Student: Which surface does this minibinder cover on its target, a RimJ/RimL family protein N-acetyltransferase from Lactonifactor?

Target: MTEADIPVLWKMYQEPEVADWGCRMKESEEEELEAFPSYREYMYHLCDMGFWTVIKKDTGEIIGQVGFEPGRQEEDGIMGIEMGYMIGPSFQGKGYGWEACRIAIEAARDREIKELFCRIDRRNQASEALARKLGFTKEGELWKKEILTS

Starting binder: MSRDLERKLKEARALLRAGKEEDSKIIEELLEQVIEMLEEEAPEDPPLAEPAERLKTFLAILKRERKERQ

The two are predicted to dock like this:
């Protein structure tokens, strides 16, 4: 994700049809922009983790976001790596979420991450179905997936 | 960002990218120092609080994985 992507992505998150799991922006676009330099330095550059912009290759359109990052123990209580995604409403129902998540899981495997967690709103049946298809299992309030290496 | 913090980040990043198990304790020590510096600066720079929290989780994961290998 670049600083230039933030306005587009933030607007997508405001759409009522955007039900995601594990991926939330701050309450305002301004707060997200203020936090971006620190996020770039300590997540992207240091940890090689974070949320990436999903771009449709043939058009260059921003269609959503996918990624993973260490949890925030004080707010979220996650003692692991949290995965999330969001697909903009006009791109939903076309398999992009599944493809993006598969790529992100593969990237997590390449980074030797052993387990991913996600939070999915109980009312978001589409995201729950996707998580099951990706091999996540619900354990209490969290969905978990062990990443197997050869 | 101070020059000391920049040096620690550059070294930690290089070691993380190399992925050598033998460097795991060095990486953990560097991350502990980075987290401490971020927490000291966060009151004056609130956007640093979130990265500090996430790095603490990242560090805990690295420590757990190292102990599981022993």
């Amino acid at each position: 994700m670049t600083e230039a992507d933030i306005p587009v992505l933030w607007k997508m998150y405001q759409e009522p049809e955007v039900a995601d799991w594990g991926c939330r922006m701050k309450e305002s676009e301004e707060e997200e922009l203020e936090a971006f330099p620190s996020y770039r330095e300590y997540m992207y550059h240091l940890c090689d983790m974070g949320f990436w912009t999903v771009i449709k290759k043939d058009t260059g359109e921003i269609i959503g976001q996918v990624g993973f990052e260490p949890g925030r123990q004080e707010e979220d209580g996650i003692m692991g790596i949290e995965m999330g995604y969001m697909i903009g409403p006009s791109f939903q129902g076309k398999g992009y979420g599944w493809e993006a998540c598969r790529i992100a899981i593969e990237a997590a495997r390449d980074r030797e991450i052993k387990e991913l967690f996600c939070r999915i709103d109980r009312r978001n049946q589409a995201s729950e179905a996707l998580a099951r298809k990706l091999g996540f299992t619900k354990e209490g309030e969290l969905w978990k997936k062990e990443i197997l290496t050869s | 960002m101070s020059r000391d913090l920049e040096r620690k980040l550059k070294e930690a990043r290089a070691l993380l990218r190399a992925g050598k198990e033998e460097d795991s304790k060095i990486i953990e020590e560097l991350l502990e120092q980075v987290i401490e510096m971020l927490e000291e600066e966060a009151p004056e720079d609130p956007p640093l609080a979130e990265p500090a929290e996430r790095l603490k989780t990242f560090l805990a994961i690295l420590k757990r994985e190292r102990k599981e290998r022993q």

Tutor: It covers a target helix bearing Tyr42, Met43 and Leu46, and neighboring strands around Pro70 and Gly80. All structures and binding effects here are computed predictions, not laboratory measurements. Each candidate is made from, and compared with, the template, meaning the best design so far.

Student: Take P47D+E53P+K56L, in the binder's third helix. Pro47 rests on target Ala35, Glu53 pairs with target Arg72, and Lys56 grazes target Gln73. Is the candidate a stronger binder or a weaker one?

Tutor: A far weaker one, by prediction, with no reliable placement on the target. Proline may disrupt the helix, though the mutations aren't tested separately.

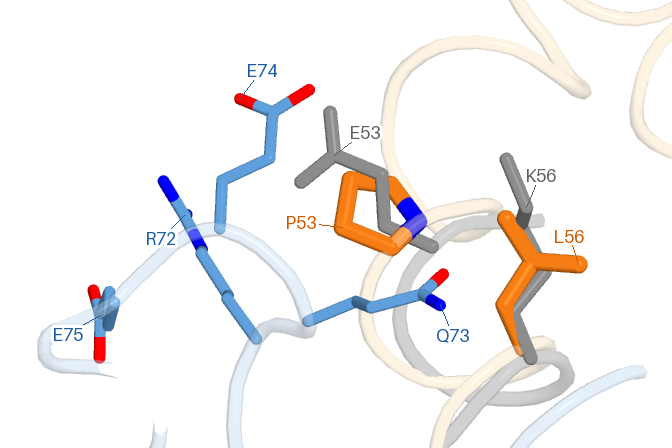
E53P and K56L near target Arg72, Gln73 and Glu74, with old side chains gray, new ones orange and target residues blue. Only one of the repeated predictions is pictured each time, with dashes for its possible hydrogen bonds; the text goes by what most predictions agree on, which may be fewer bonds.

Student: Binder Arg54 lies against target Met43, Pro70 and Arg72 and forms a salt bridge with Glu69. Weaker or stronger with R54H?

Tutor: Weaker, as modelled. Histidine keeps a hydrogen bond to the target's Pro70 backbone, but it is shorter and mostly uncharged, and losing the salt bridge probably explains the drop.

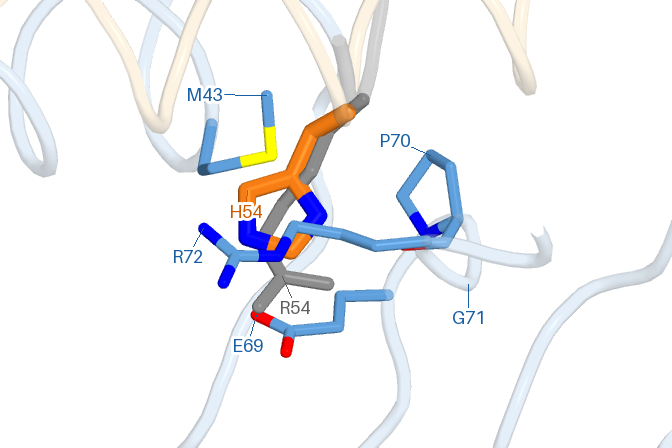
R54H beside target Met43, Glu69, Pro70 and Arg72.

Student: Binder Met1 touches target Glu41, and Glu53 has its Arg72 partner. Does M1I+E53S improve binding, or is it a liability?

Tutor: It's a large predicted liability. Ile1 finds no lasting contact, while Ser53 trades the salt bridge for hydrogen bonds to target Glu74 and the Gln73 backbone. Either loss could contribute.

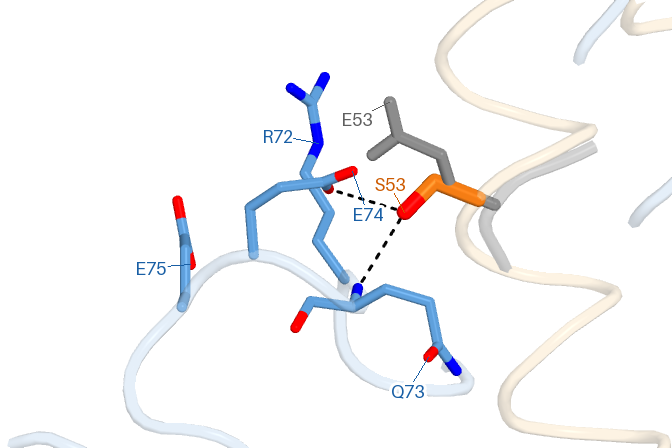
E53S near target Arg72, Gln73 and Glu74.

Student: Phe58, in the third helix, sits against target Cys47, Met49 and Pro70. Should F58S be considered a downgrade?

Tutor: Yes, a severe one in the predictions, which no longer settle on a binding position. Small, polar serine presumably leaves that nonpolar patch uncovered.

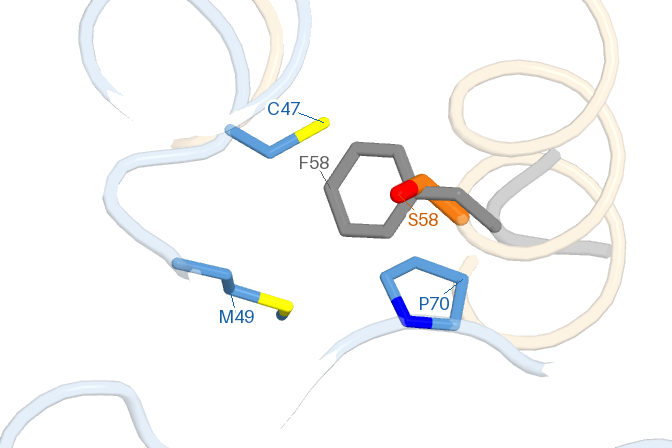
F58S laid onto the template's pose, with target Cys47, Met49 and Pro70.

Student: Imagine L9T+L48Y+E50D. Leu9, in the first helix, contacts target Glu41, Tyr42 and Leu46. Binder Leu48 brushes target Ser38 and Tyr42, and Glu50 pairs with target Lys26. How would affinity compare?

Tutor: Expected affinity is lower. Thr9 no longer reaches target Leu46, Tyr48 only skims Ser38, and Asp50 switches to target Arg72. The shorter side chains at 9 and 50 are plausible causes.

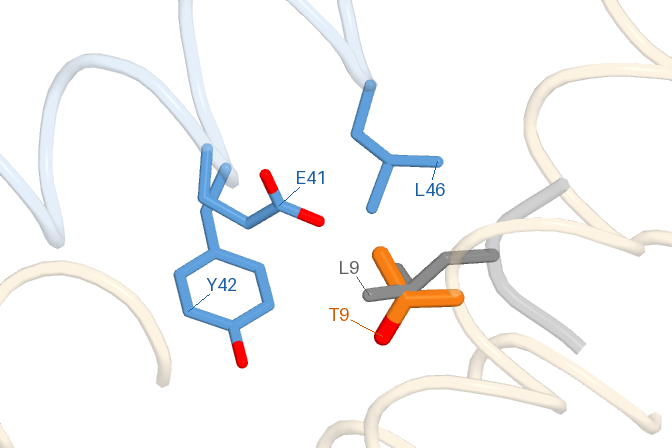
L9T with target Glu41, Tyr42 and Leu46.

Student: Val34, in the second helix, just reaches target Tyr42, and Ile61, in the third, rests on target Gly80 and Ile81. Which better describes V34I+I61V, stronger or weaker?

Tutor: Stronger by prediction, so it becomes the template. Ile34 remains peripheral, Val61 keeps only Gly80, and binder Arg64 gains a hydrogen bond to the target's Met79 backbone. A smaller residue may let the helix settle against the strand, but neither mutation can be credited alone.

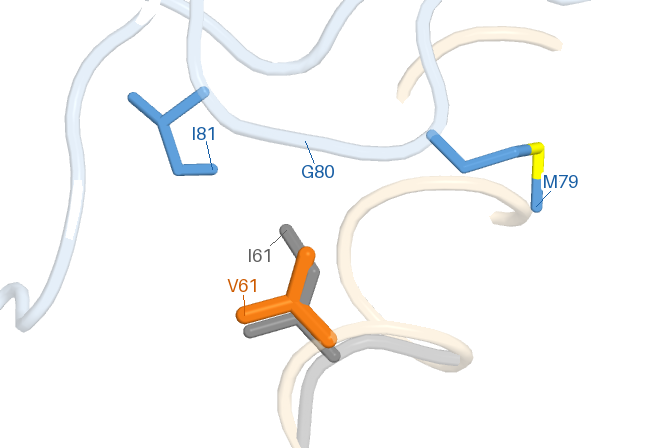
I61V beside target Met79, Gly80 and Ile81.

Student: Binder Glu50 pairs with target Lys26 and lies against Arg72. Weaker or stronger with E50S?

Tutor: Much weaker, as computed, without a dependable bound arrangement. Serine lacks both charge and reach, which suggests these basic target residues favor a long acidic partner.

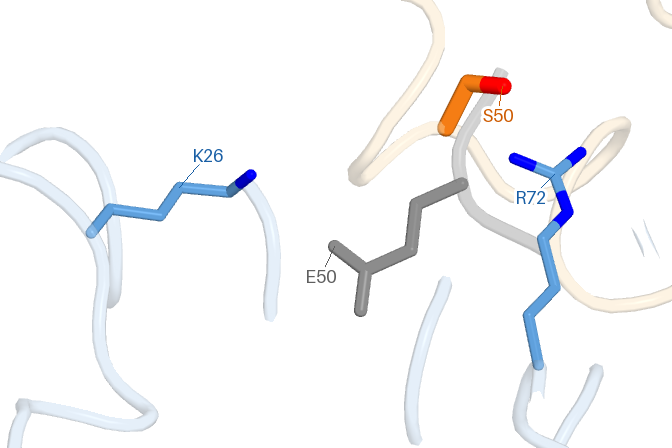
E50S with target Lys26 and Arg72.

Student: Leu31, in the second helix, makes only glancing contact with target Leu46. Is L31R a help or a liability?

Tutor: A major liability in the model. Arg31 has no stable target contact, and the first helix shifts: binder Leu9 leaves target Glu41 and Tyr42, and Leu16 leaves Leu46. Leu31 may support the binder's own core, where a charge would fit poorly.

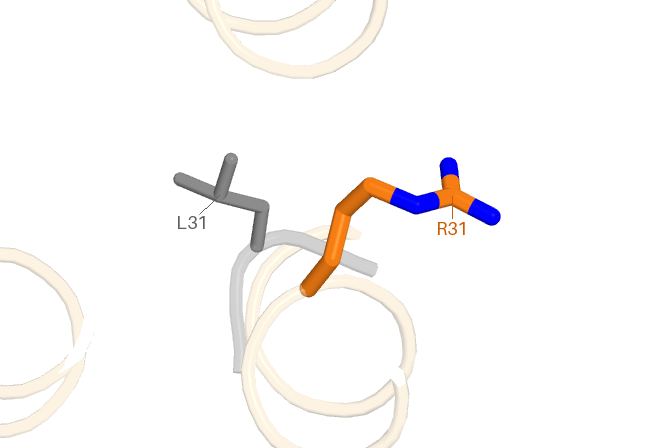
L31R with the old binder laid onto the new pose and no target residue close enough to draw.

Student: Binder Leu5 grazes target Tyr42, Pro51 sits on target Ser38 and Tyr42, and Arg54 pairs with Glu69. Is L5I+P51L+R54Y a downgrade?

Tutor: Yes, a steep predicted downgrade. Ile5 now packs against Tyr42 and Leu51 keeps proline's partners, but Tyr54 offers Glu69 only a hydrogen bond and loses the one to Pro70. As with histidine, the missing charge is a suspect.

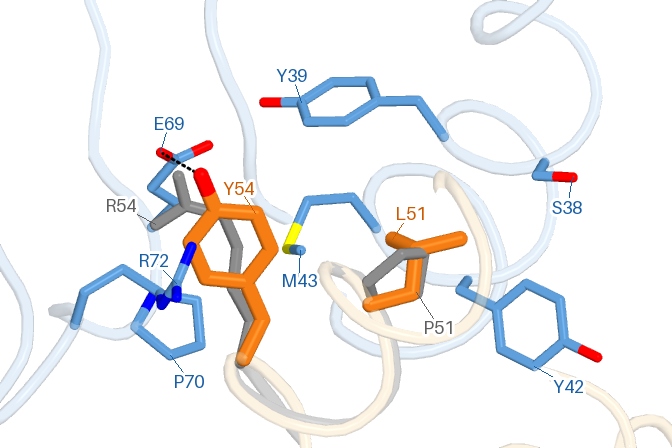
R54Y and P51L among target Ser38, Tyr42, Met43, Glu69 and Pro70.

Student: Suppose only L38I+L55M changes. Binder Leu38 meets target Tyr42, and Leu55 meets Tyr42, Met43 and Leu46. What happens to affinity?

Tutor: Modelled affinity falls. Ile38 keeps its contact, but Met55 loses target Met43, and binder Leu9 loses Leu46. Both replacements are hydrophobic, so shape seems to matter here.

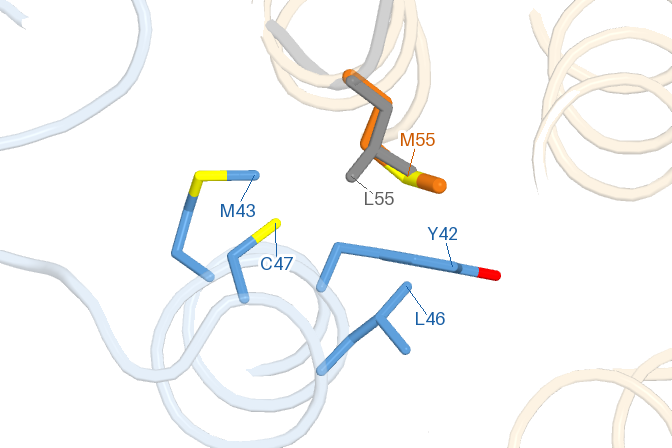
L55M against target Tyr42, Met43, Leu46 and Cys47.

Student: Back at binder Phe58, on target Cys47, Met49 and Pro70, does F58Y give a stronger binder or a weaker one?

Tutor: A stronger one, the predictions say, and the mutation joins the template. Tyrosine keeps the same partners, consistent with this patch suiting an aromatic ring. The contacts don't reveal what the hydroxyl adds.

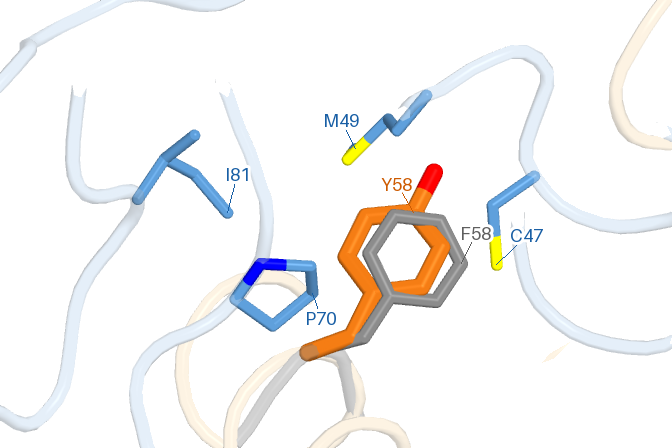
F58Y with target Cys47, Met49, Pro70 and Ile81.

Student: Gly19, in a binder loop, brushes target Glu112, and Pro51 contacts Ser38 and Tyr42. Binder Thr57 lies along target Pro70, Gly71, Met79 and Gly80, hydrogen bonding to the Gly71 backbone. Weaker or stronger with G19H+P51M+T57V?

Tutor: Stronger, as computed, and all three carry forward. His19 packs against target Arg111 and Glu112, Met51 extends to Tyr39 and Met43, and Val57 stays on Pro70, Gly71 and Met79 without the hydrogen bond. Broader packing may outweigh that loss and the loss of binder Glu53's salt bridge, though individual contributions are unknown.

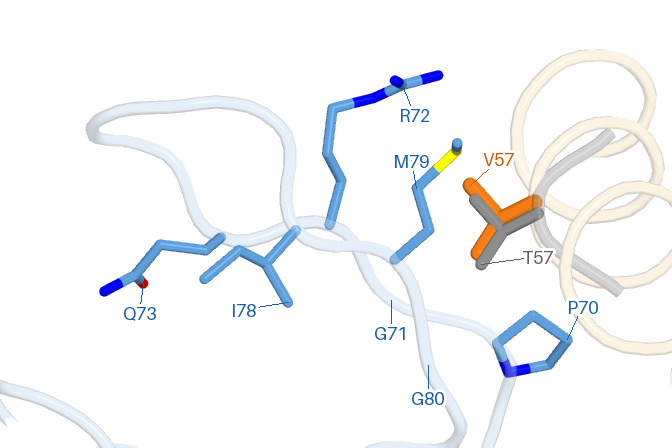
T57V among target Pro70, Gly71, Met79 and Gly80.

Student: Binder Pro47 touches target Ala35, and Leu48 now leans on target Tyr42. Does P47H+L48A improve binding or harm it?

Tutor: Neither; it's predicted to be about neutral, and the template stays. His47 adds target Glu34, while Ala48 drops out of contact. These positions may be tolerant, or the effects may cancel.

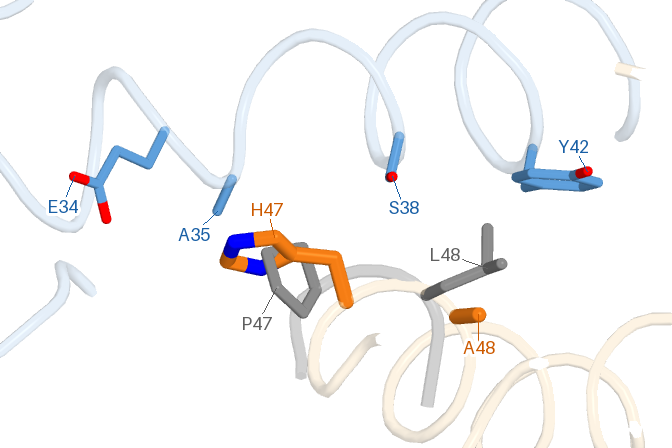
P47H and L48A near target Glu34, Ala35, Ser38 and Tyr42.

Student: Binder Leu16 rests on target Leu46, and Leu38 on target Tyr42. Would L16F+L38A count as a downgrade?

Tutor: Yes, a large one by prediction. Phe16 still meets Leu46, but Ala38 no longer holds Tyr42, and binder Leu9 slips off Glu41 and Tyr42. A gap at 38 or extra bulk at 16 could be disturbing the helices.

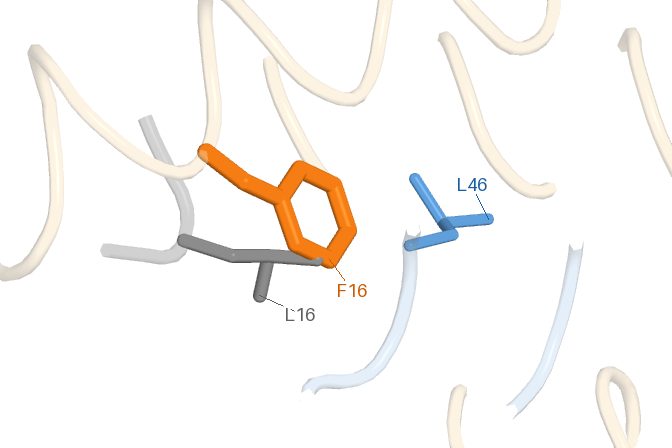
L16F beside target Leu46.

Student: Picture R13L+V57A+V61F. Binder Arg13 hydrogen bonds to target His45, Val57 covers target Pro70, Gly71 and Met79, and Val61 sits on Gly80. How would affinity compare?

Tutor: Expected affinity is far lower, and no convincing complex emerges. Leucine's side chain cannot hydrogen bond, alanine covers less surface, and phenylalanine may crowd the strand, so any could be responsible.

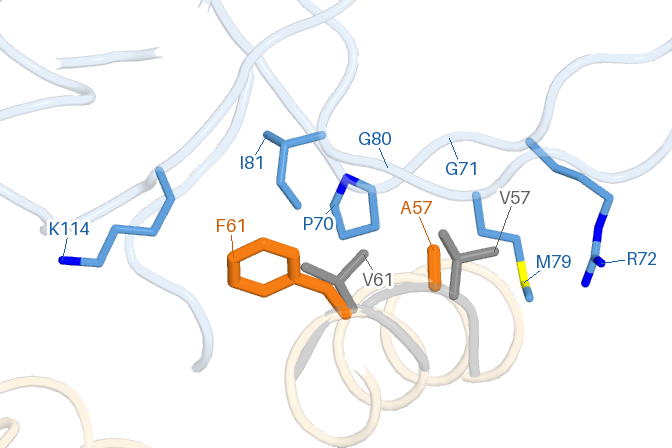
V57A and V61F laid onto the template's pose, near target Pro70, Gly71, Met79 and Gly80.

Student: Binder Pro47 touches target Ala35, Met51 spans target Ser38, Tyr39, Tyr42 and Met43, and Glu65 lies against target Lys114. Is P47R+M51I+E65Q the stronger binder or the weaker?

Tutor: The weaker, as modelled. Arg47 gains a hydrogen bond to the target's Glu34 backbone and Gln65 stays on Lys114, but Ile51 loses Tyr39 and Met43. Methionine's longer reach is plausibly what is missed.

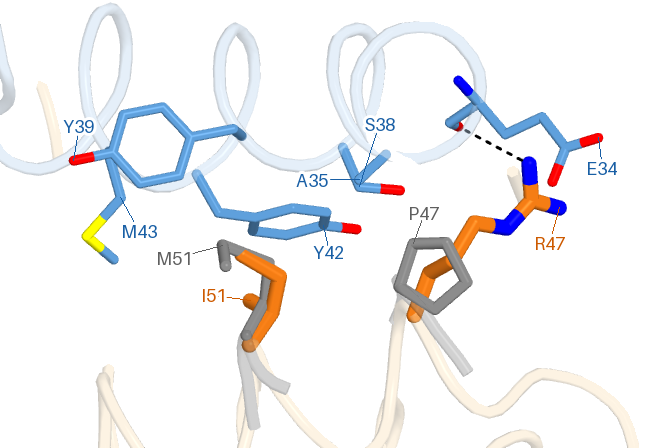
M51I and P47R along target Glu34, Ala35, Ser38, Tyr39, Tyr42 and Met43.

Student: Which design comes out best overall?

Tutor: The template carrying G19H+V34I+P51M+T57V+F58Y+I61V, predicted to bind far better than the start.

Final binder: MSRDLERKLKEARALLRAHKEEDSKIIEELLEQIIEMLEEEAPEDPPLAEMAERLKVYLAVLKRERKERQ

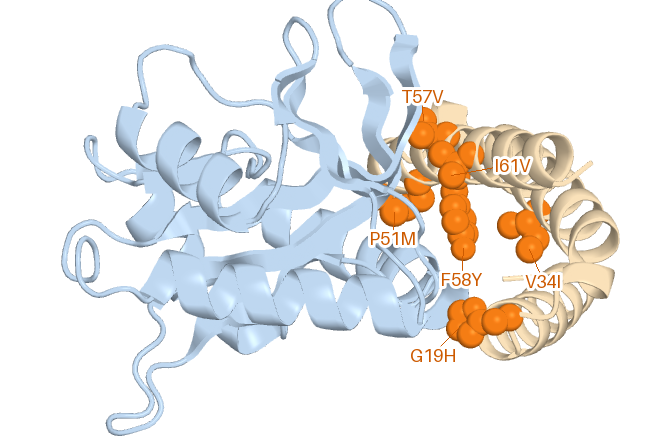
The final complex, with the target pale blue, the binder pale orange and side chains that differ from the start as orange spheres.

Student: What does this target want from a binder?

Tutor: The predictions favor hydrophobic cover for target Tyr42, Met43 and Leu46, supplied by binder leucines 9, 16, 38 and 55 and by Met51. Single mutations give the clearest guidance: an aromatic at binder 58, with tyrosine preferred, arginine at 54 for target Glu69, and glutamate at 50 for target Lys26. Less certainly, since they change in combinations, the predictions favor valines at 57 and 61 along the target's strands, histidine at 19, and Arg13 hydrogen bonding to target His45. They argue against serine at 50 or 58, losing the charge at 54, arginine at 31, and probably proline at 53 or bulk at 61.